# Substitutions in a Nanobody Designed Against Thioredoxin

The target was bacterial thioredoxin: MGANVVEINDTNFQAEVISSDQPVLVDFWAPWCGPCRKIAPMIDELASENVGKAKVGKVNVDDSQSSAMQYGIEAIPTLIIFHKGQPVQRFQGIPNKARVQEALDAAKA

The starting nanobody, numbered sequentially along its chain, was: QLQLVESGGGLVQAGGSMRLSCAASRNIINYALGWHRQAPGKQRELVAKIRDTGTDYADSVKGRFTISRDNTKNTVYLQMNSLKVEDTAVYYCAAGSEYGGRIYWGQGTQVTVSS

Predicted starting complex, target first:
């Protein structure tokens, strides 16, 4: 997990995601999921490139069942972008980095 | 597409043992498999997980529960020893492909531990 990626779980989801002043990109993942591990460098890059503009965090679905269920996570990896506490964009599977960045940029507006 | 059916639950006295089974409708090679439980009024929680790289357990069951699998029978097991009243819950089998995608759940089996 990169230095700019926030570890998010059921105990801090409210504070880190819902109450955030910035858009939040949340990567719902698990250690056993190969594609989840494959996109980890992209998640790290997005986090470092958006410091001060957006928050990037990861939720391990094995450890945070309530958050995964609340947002209907039935498959992984799944990325959700939150703005003002609301999901505004969702990507399932291995996403295109540029498209994720465009969605983050749009959430700031 | 992948169906999971739990069995082996029932009533057991505290201190006793019970073994749960989860039969999969097709081979489970390249799946991570796990047991979760939901006690009355509580959220579902991970109990144990088995992957090709090893096993993981919730702290509350470590040393008492053992997850194992038999790939030739497409079955995963949960051996539960030294059962406590607090272990009373519906136990669910779950499976996720190591290649990602959908997470599959069984319908659950009730375990009731009486004092």
């Amino acid at each position: 997990m990169g230095a700019n990626v926030v570890e998010i779980n059921d105990t801090n989801f409210q504070a880190e995601v819902i109450s955030s002043d910035q858009p939040v990109l949340v990567d719902f993942w698990a250690p056993w999921c190969g594609p989840c591990r494959k996109i980890a460098p992209m998640i790290d890059e997005l986090a470092s490139e958006n410091v001060g503009k957006a928050k990037v965090g990861k939720v391990n679905v094995d450890d945070s069942q309530s958050s995964a269920m609340q947002y209907g996570i039935e498959a992984i990896p799944t990325l959700i972008i939150f703005h003002k506490g609301q999901p505004v964009q969702r990507f399932q599977g291995i996403p295109n980095k540029a498209r994720v960045q465009e969605a983050l940029d749009a959430a700031k507006a | 597409q992948l169906q999971l059916v739990e069995s082996g639950g029932g009533l057991v006295q505290a201190g006793g043992s019970m073994r749960l089974s989860c039969a999969a409708s097709r081979n489970i090679i390249n799946y991570a498999l796990g047991w979760h439980r939901q006690a009355p009024g509580k959220q579902r929680e991970l109990v144990a997980k088995i992957r090709d790289t090893g096993t993981d357990y919730a702290d509350s069951v470590k040393g008492r529960f053992t997850i194992s699998r038999d790939n030739t029978k497409n079955t995963v097991y949960l051996q539960m020893n030294s059962l406590k009243v607090e272990d009373t819950a519906v136990y669910y089998c779950a499976a996720g492909s190591e290649y990602g995608g959908r997470i599959y759940w069984g319908q659950g089996t009730q375990v009731t531990v009486s004092s």

All structures and effects described here were computed, not measured in experiments.

## 1. I103R

Ile103, in the nanobody's CDR3 loop, packed against target Trp32 and formed a backbone hydrogen bond with target Glu74. With arginine in its place, predicted affinity fell sharply, and the starting design remained the parent. The mutant had no reliably modelled binding mode. A long, charged side chain was probably a poor replacement for a compact hydrocarbon beside the indole ring.

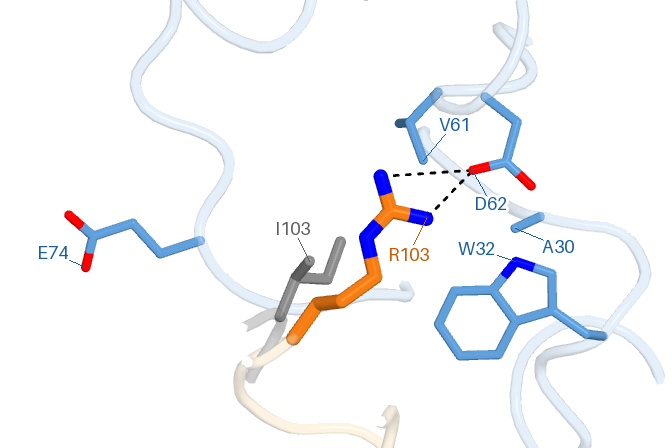
I103R near target Trp32, Val61 and Glu74, with the old side chain in gray, the new one in orange and target residues in blue. The close-ups each come from a single predicted structure, whose polar contacts are dashed; the text goes by what most predictions agree on, which may be fewer bonds.

## 2. R102V

The neighbouring CDR3 residue, Arg102, only grazed target Glu74 and Ala75. Predicted affinity was far lower with valine, and no convincing complex emerged. Such light contacts did not explain the loss, although arginine may have complemented the charge of Glu74.

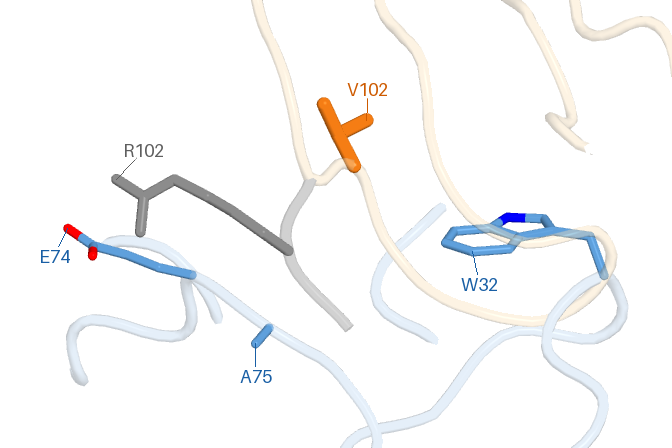
R102V laid onto the parent's pose, beside target Trp32, Glu74 and Ala75.

## 3. G101T

Gly101 of CDR3 was hydrogen-bonded to target Ile76, backbone to backbone. Threonine caused a large fall in predicted affinity and left the nanobody's placement uncertain. Pairing backbones requires a close approach, which a branched side chain may have obstructed.

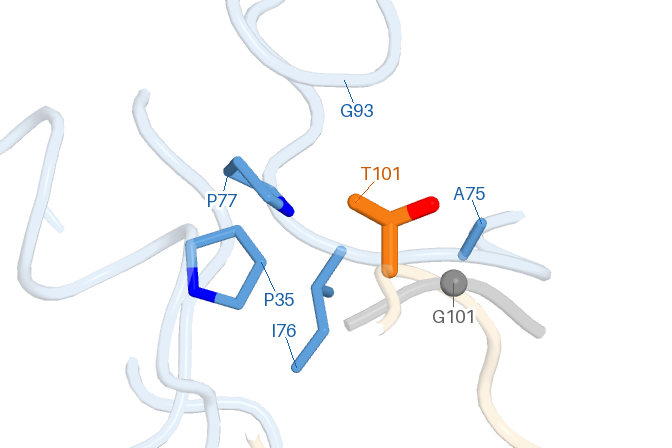
G101T with target Pro35, Ala75, Ile76 and Pro77.

## 4. G101W

This mutant placed tryptophan at Gly101, the nanobody's backbone partner for target Ile76. Predicted affinity fell steeply. The complex could not be modelled with confidence, suggesting that the large ring found no room near the target's loop.

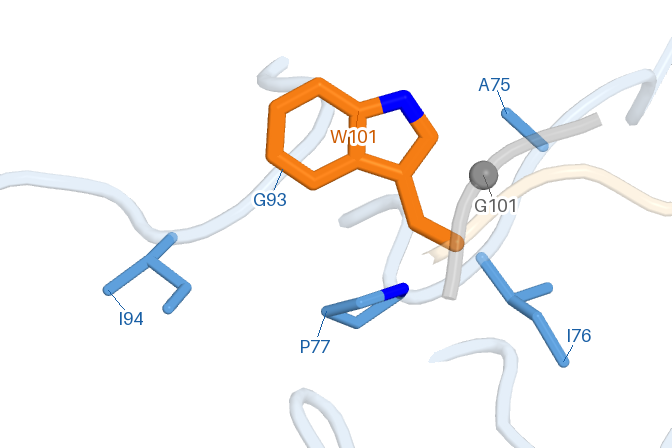
G101W with target Ile76, Pro77, Gly93 and Ile94.

## 5. G101S

Serine added only a small polar side chain where nanobody Gly101 bonded to target Ile76. Predicted affinity was much lower, and the binding mode was unresolved. The position seemed to need either the absence of a side chain or backbone angles that only glycine adopts easily.

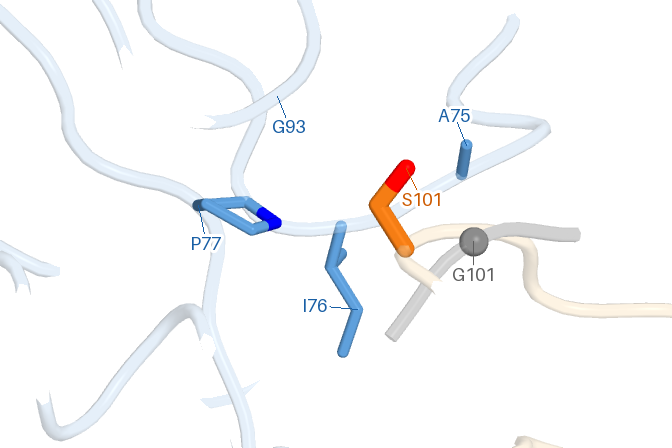
G101S beside target Ala75, Ile76, Pro77 and Gly93.

## 6. G100F

Gly100 of CDR3 made light contact with target Cys33, Pro35 and Ile76. Replacing it with phenylalanine lowered predicted affinity greatly. No dependable arrangement of the two proteins was found, perhaps because the aromatic ring was too bulky for the space between them.

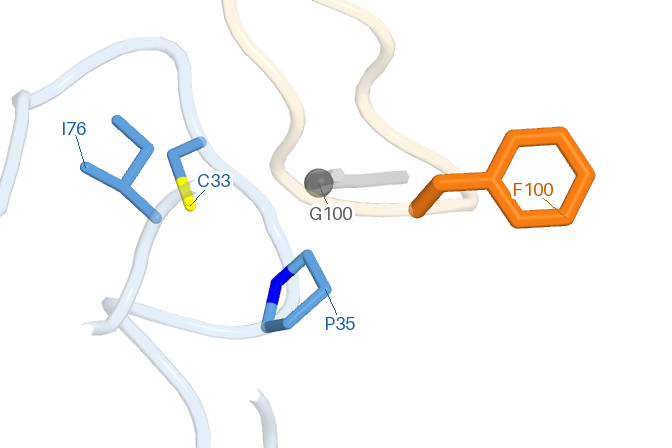
G100F near target Cys33, Pro35 and Ile76.

## 7. E98I

Glu98 of CDR3 formed a backbone hydrogen bond with Gly34, in a target helix. With isoleucine, predicted affinity rose sharply, and this mutant became the parent. The hydrogen bond persisted, and nanobody framework residue Trp105 now packed against target Gln65. Ile98 gained no contact of its own, so the cause was uncertain. A nonpolar side chain may have suited the surroundings of target Trp32 better than a carboxylate, which is costly to remove from water.

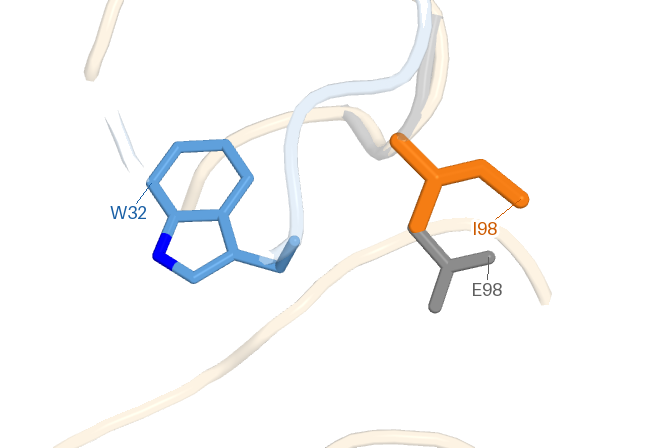
E98I beside target Trp32.

## 8. G101T

In the E98I parent, nanobody Gly101 still bonded to the backbone of target Ile76. Threonine in this background gave far lower predicted affinity and no trustworthy model of the complex. The substitution at position 98 had apparently done nothing to relax the need for glycine.

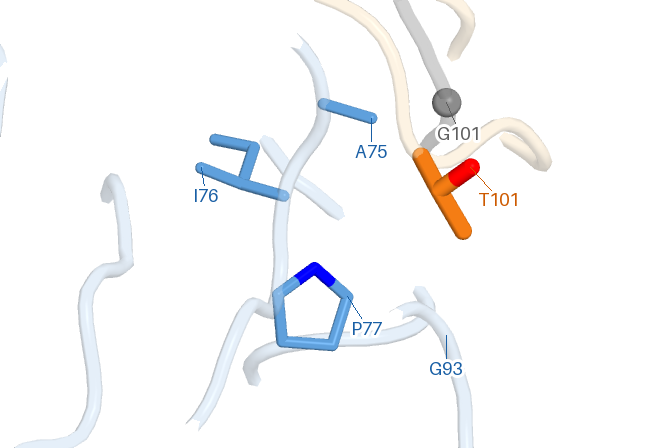
G101T near target Ala75, Ile76, Pro77 and Gly93.

## 9. S97D

Ser97 of CDR3 only brushed target Trp32. Predicted affinity was higher with aspartate, making S97D+E98I the parent. Asp97 touched Trp32 just as lightly, while nanobody framework residue Arg44 gained packing against target Gln65. The local contacts offered no explanation, but a short, charged side chain may have favored a suitable loop shape while remaining in water.

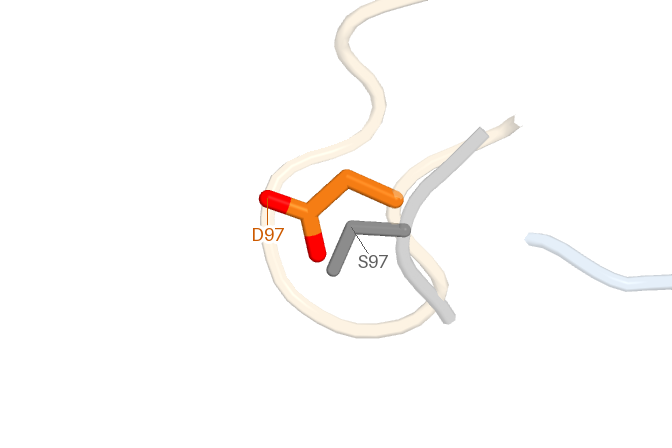
S97D, with no target residue close enough to be drawn.

## 10. G96N

Gly96 of CDR3 lay in marginal contact with target Trp32. When it became asparagine, predicted affinity fell a long way, and the nanobody could not be placed reliably. The added side chain may have crowded the tryptophan or distorted the base of the loop.

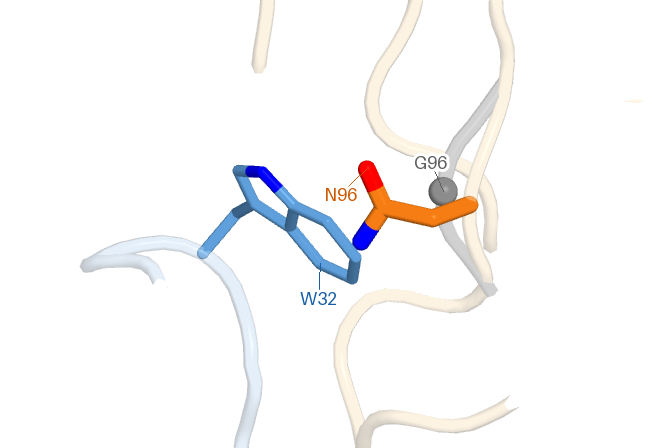
G96N laid onto the parent's pose, next to target Trp32.

## 11. I103V

In this parent, nanobody Ile103 packed against both Trp32 and Ile76 of the target and bonded to the backbone of target Glu74. Shortening it to valine made predicted affinity much lower. Val103 kept the hydrogen bond and the Trp32 contact but no longer packed against Ile76. The extra carbon of isoleucine was probably needed to span this hydrophobic patch, showing how much a conservative substitution can matter.

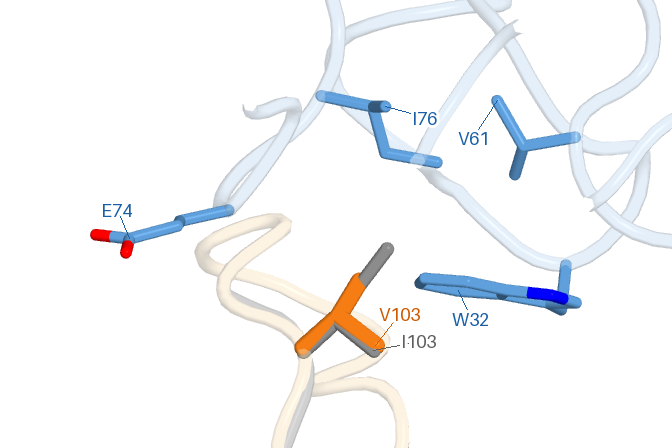
I103V among target Trp32, Val61, Glu74 and Ile76.

## 12. K49L

Lys49 of CDR2 lay against target Trp32 and Asp62 and formed a salt bridge with the latter. Leucine brought a steep fall in predicted affinity, with no well-defined complex. It could not form the salt bridge, and its branched, nonpolar end probably sat poorly beside the carboxylate.

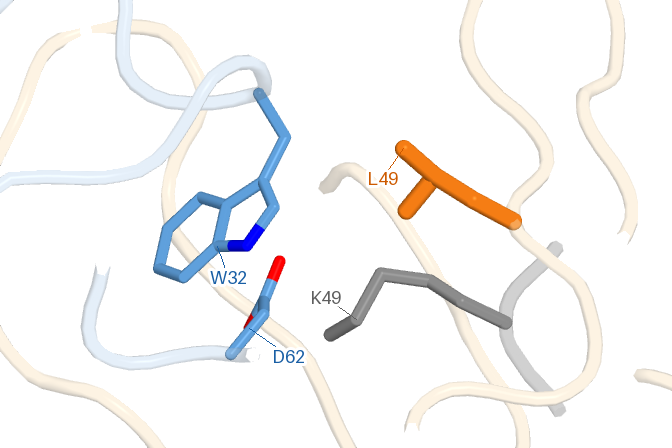
K49L with target Trp32 and Asp62.

## 13. K49N

Asparagine offered a short, neutral amide in place of nanobody Lys49, which contacted target Trp32 and paired with target Asp62. Predicted affinity fell, though less than with leucine. Asn49 scarcely reached Asp62 and lost the packing against Trp32. Its polarity was probably tolerable here, but it lacked lysine's length and charge.

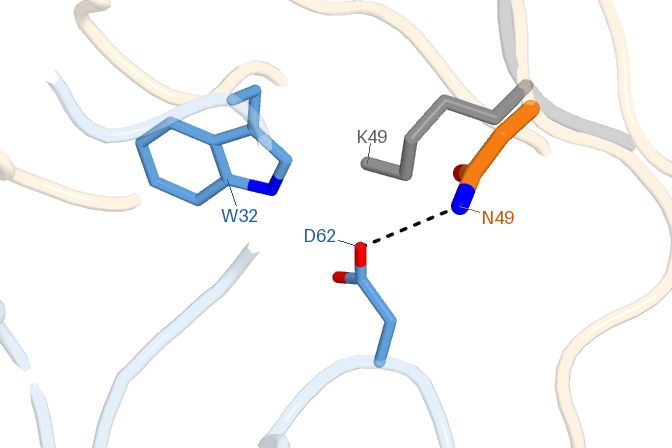
K49N beside target Trp32 and Asp62.

## 14. G101V

Valine was substituted for nanobody Gly101, at the backbone hydrogen bond to target Ile76. Predicted affinity dropped heavily, and no credible binding mode remained. Small, large, polar and nonpolar replacements had now behaved alike, pointing to a constraint of space or backbone geometry.

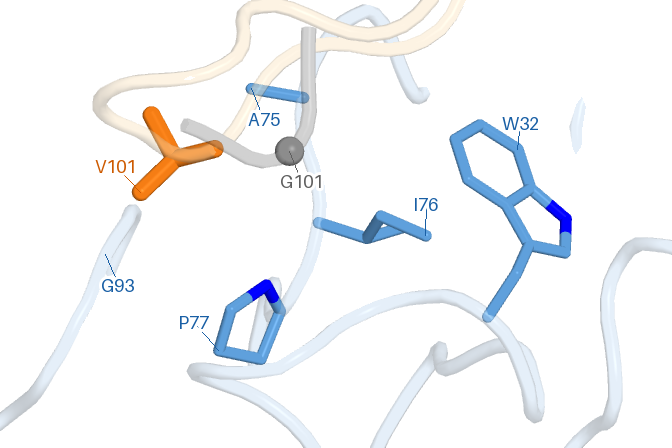
G101V with target Trp32, Ala75, Ile76 and Pro77.

## 15. D97W

Nanobody Asp97 made only glancing contact with target Trp32. The tryptophan mutant had far lower predicted affinity. Despite its size, Trp97 touched the target no more firmly, so the substitution probably exchanged a well-solvated charge for a large ring with little to pack against.

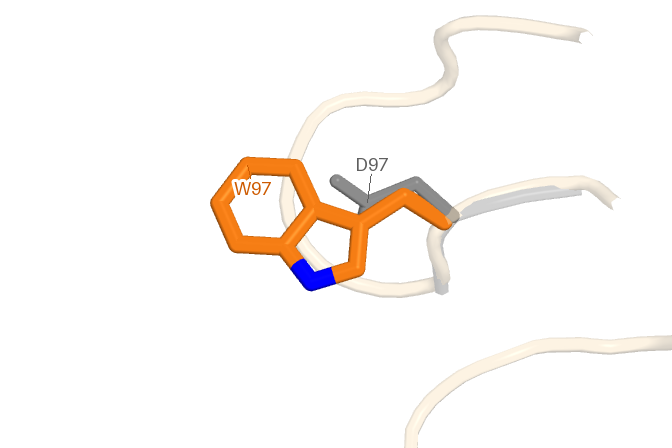
D97W, with no target residue near enough to appear.

## 16. K49H

Histidine replaced nanobody Lys49, the residue that linked target Trp32 and Asp62 through packing and a salt bridge. Predicted affinity was lower. His49 still rested against Trp32 but lost the interactions with Asp62, presumably because histidine is shorter and mostly uncharged at neutral pH. Loss of the salt bridge was common to every replacement at this position.

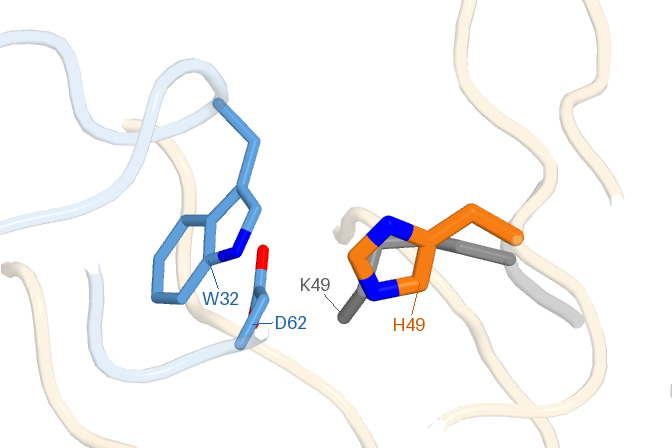
K49H near target Trp32 and Asp62.

## 17. D97L

Leucine was introduced at nanobody Asp97, on the fringe of target Trp32. Predicted affinity fell greatly, and the modelled complex became unreliable. Together with the serine and tryptophan results, this suggested that the position preferred a small polar residue to a bulky hydrophobic one.

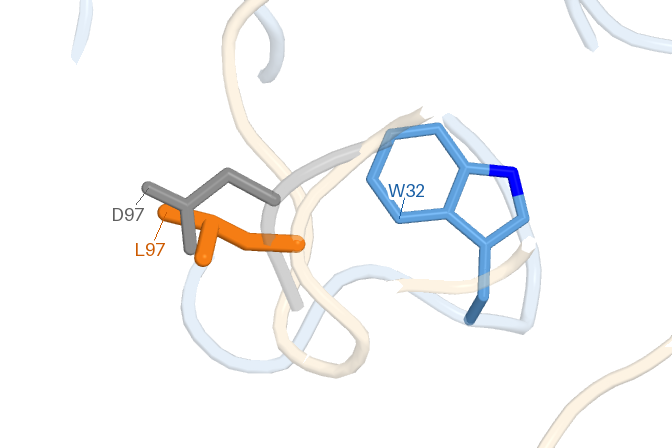
D97L laid onto the parent's pose, near target Trp32.

## 18. G100T

In the S97D+E98I parent, nanobody Gly100 lightly touched target Ile76. Threonine raised predicted affinity greatly and was retained. Thr100 itself only grazed target Pro35 and Ile76, but nanobody Ile98 now packed against target Trp32. Meanwhile, nanobody Lys49 lost its packing against Trp32, and nanobody Arg44 its packing against target Gln65. A small, β-branched residue may have stiffened the loop and settled Ile98 onto the tryptophan, without the bulk of phenylalanine.

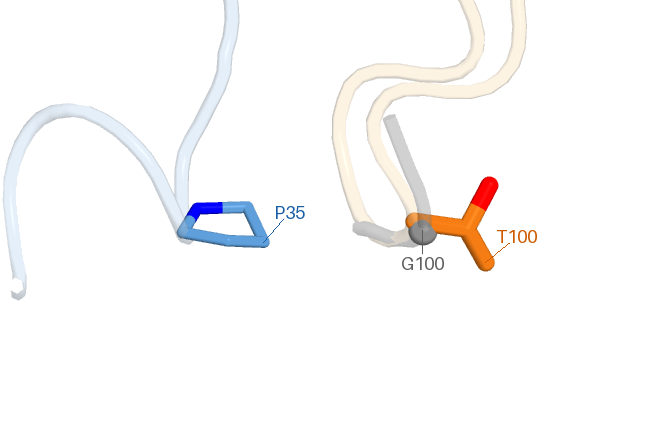
G100T beside target Pro35.

## The final design and the target's preferences

The best design was S97D+E98I+G100T, with a confidently modelled interface and far higher predicted affinity than the start. Its sequence was: QLQLVESGGGLVQAGGSMRLSCAASRNIINYALGWHRQAPGKQRELVAKIRDTGTDYADSVKGRFTISRDNTKNTVYLQMNSLKVEDTAVYYCAAGDIYTGRIYWGQGTQVTVSS

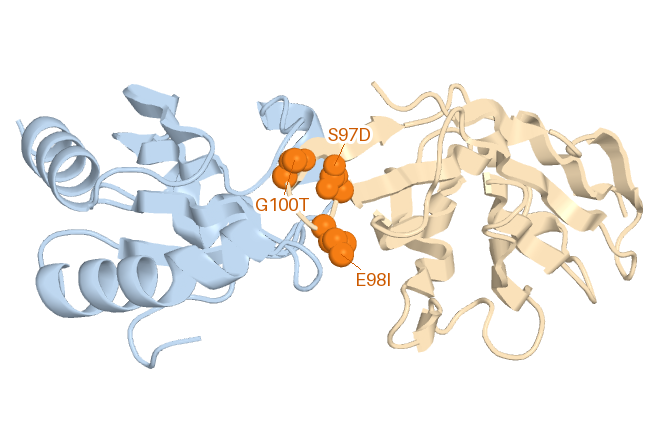
The whole final complex, with thioredoxin in pale blue, the nanobody in pale orange and the side chains of S97D+E98I+G100T as orange spheres.

The predictions favored a binder that surrounded target Trp32, here with Ala32, Arg51, Ile98 and Ile103. CDR3 was also held by backbone hydrogen bonds, from Ile98 to target Gly34, Gly101 to target Ile76, and Ile103 to target Glu74. The framework extended the interface onto a target helix: nanobody His36 and Trp105 packed against Gln65, Gln43 hydrogen-bonded to Ser66, and Arg44 lay against Met69. These framework positions, like Ala32 and Arg51, were not varied.

Among the side chains compared, the predictions favored isoleucine at nanobody positions 98 and 103, the latter long enough to reach both Trp32 and Ile76 of the target. They also favored lysine at 49 for its salt bridge to target Asp62, a small acidic residue at 97, and compact threonine at 100. The substitutions to avoid were added side chains at Gly101, asparagine at Gly96, valine at Arg102, bulky hydrophobic groups at 97 or 100, loss of the charge at 49, and a shorter or charged residue at 103. Several of these positions hardly contacted thioredoxin, suggesting that the shape of CDR3 mattered alongside its direct contacts.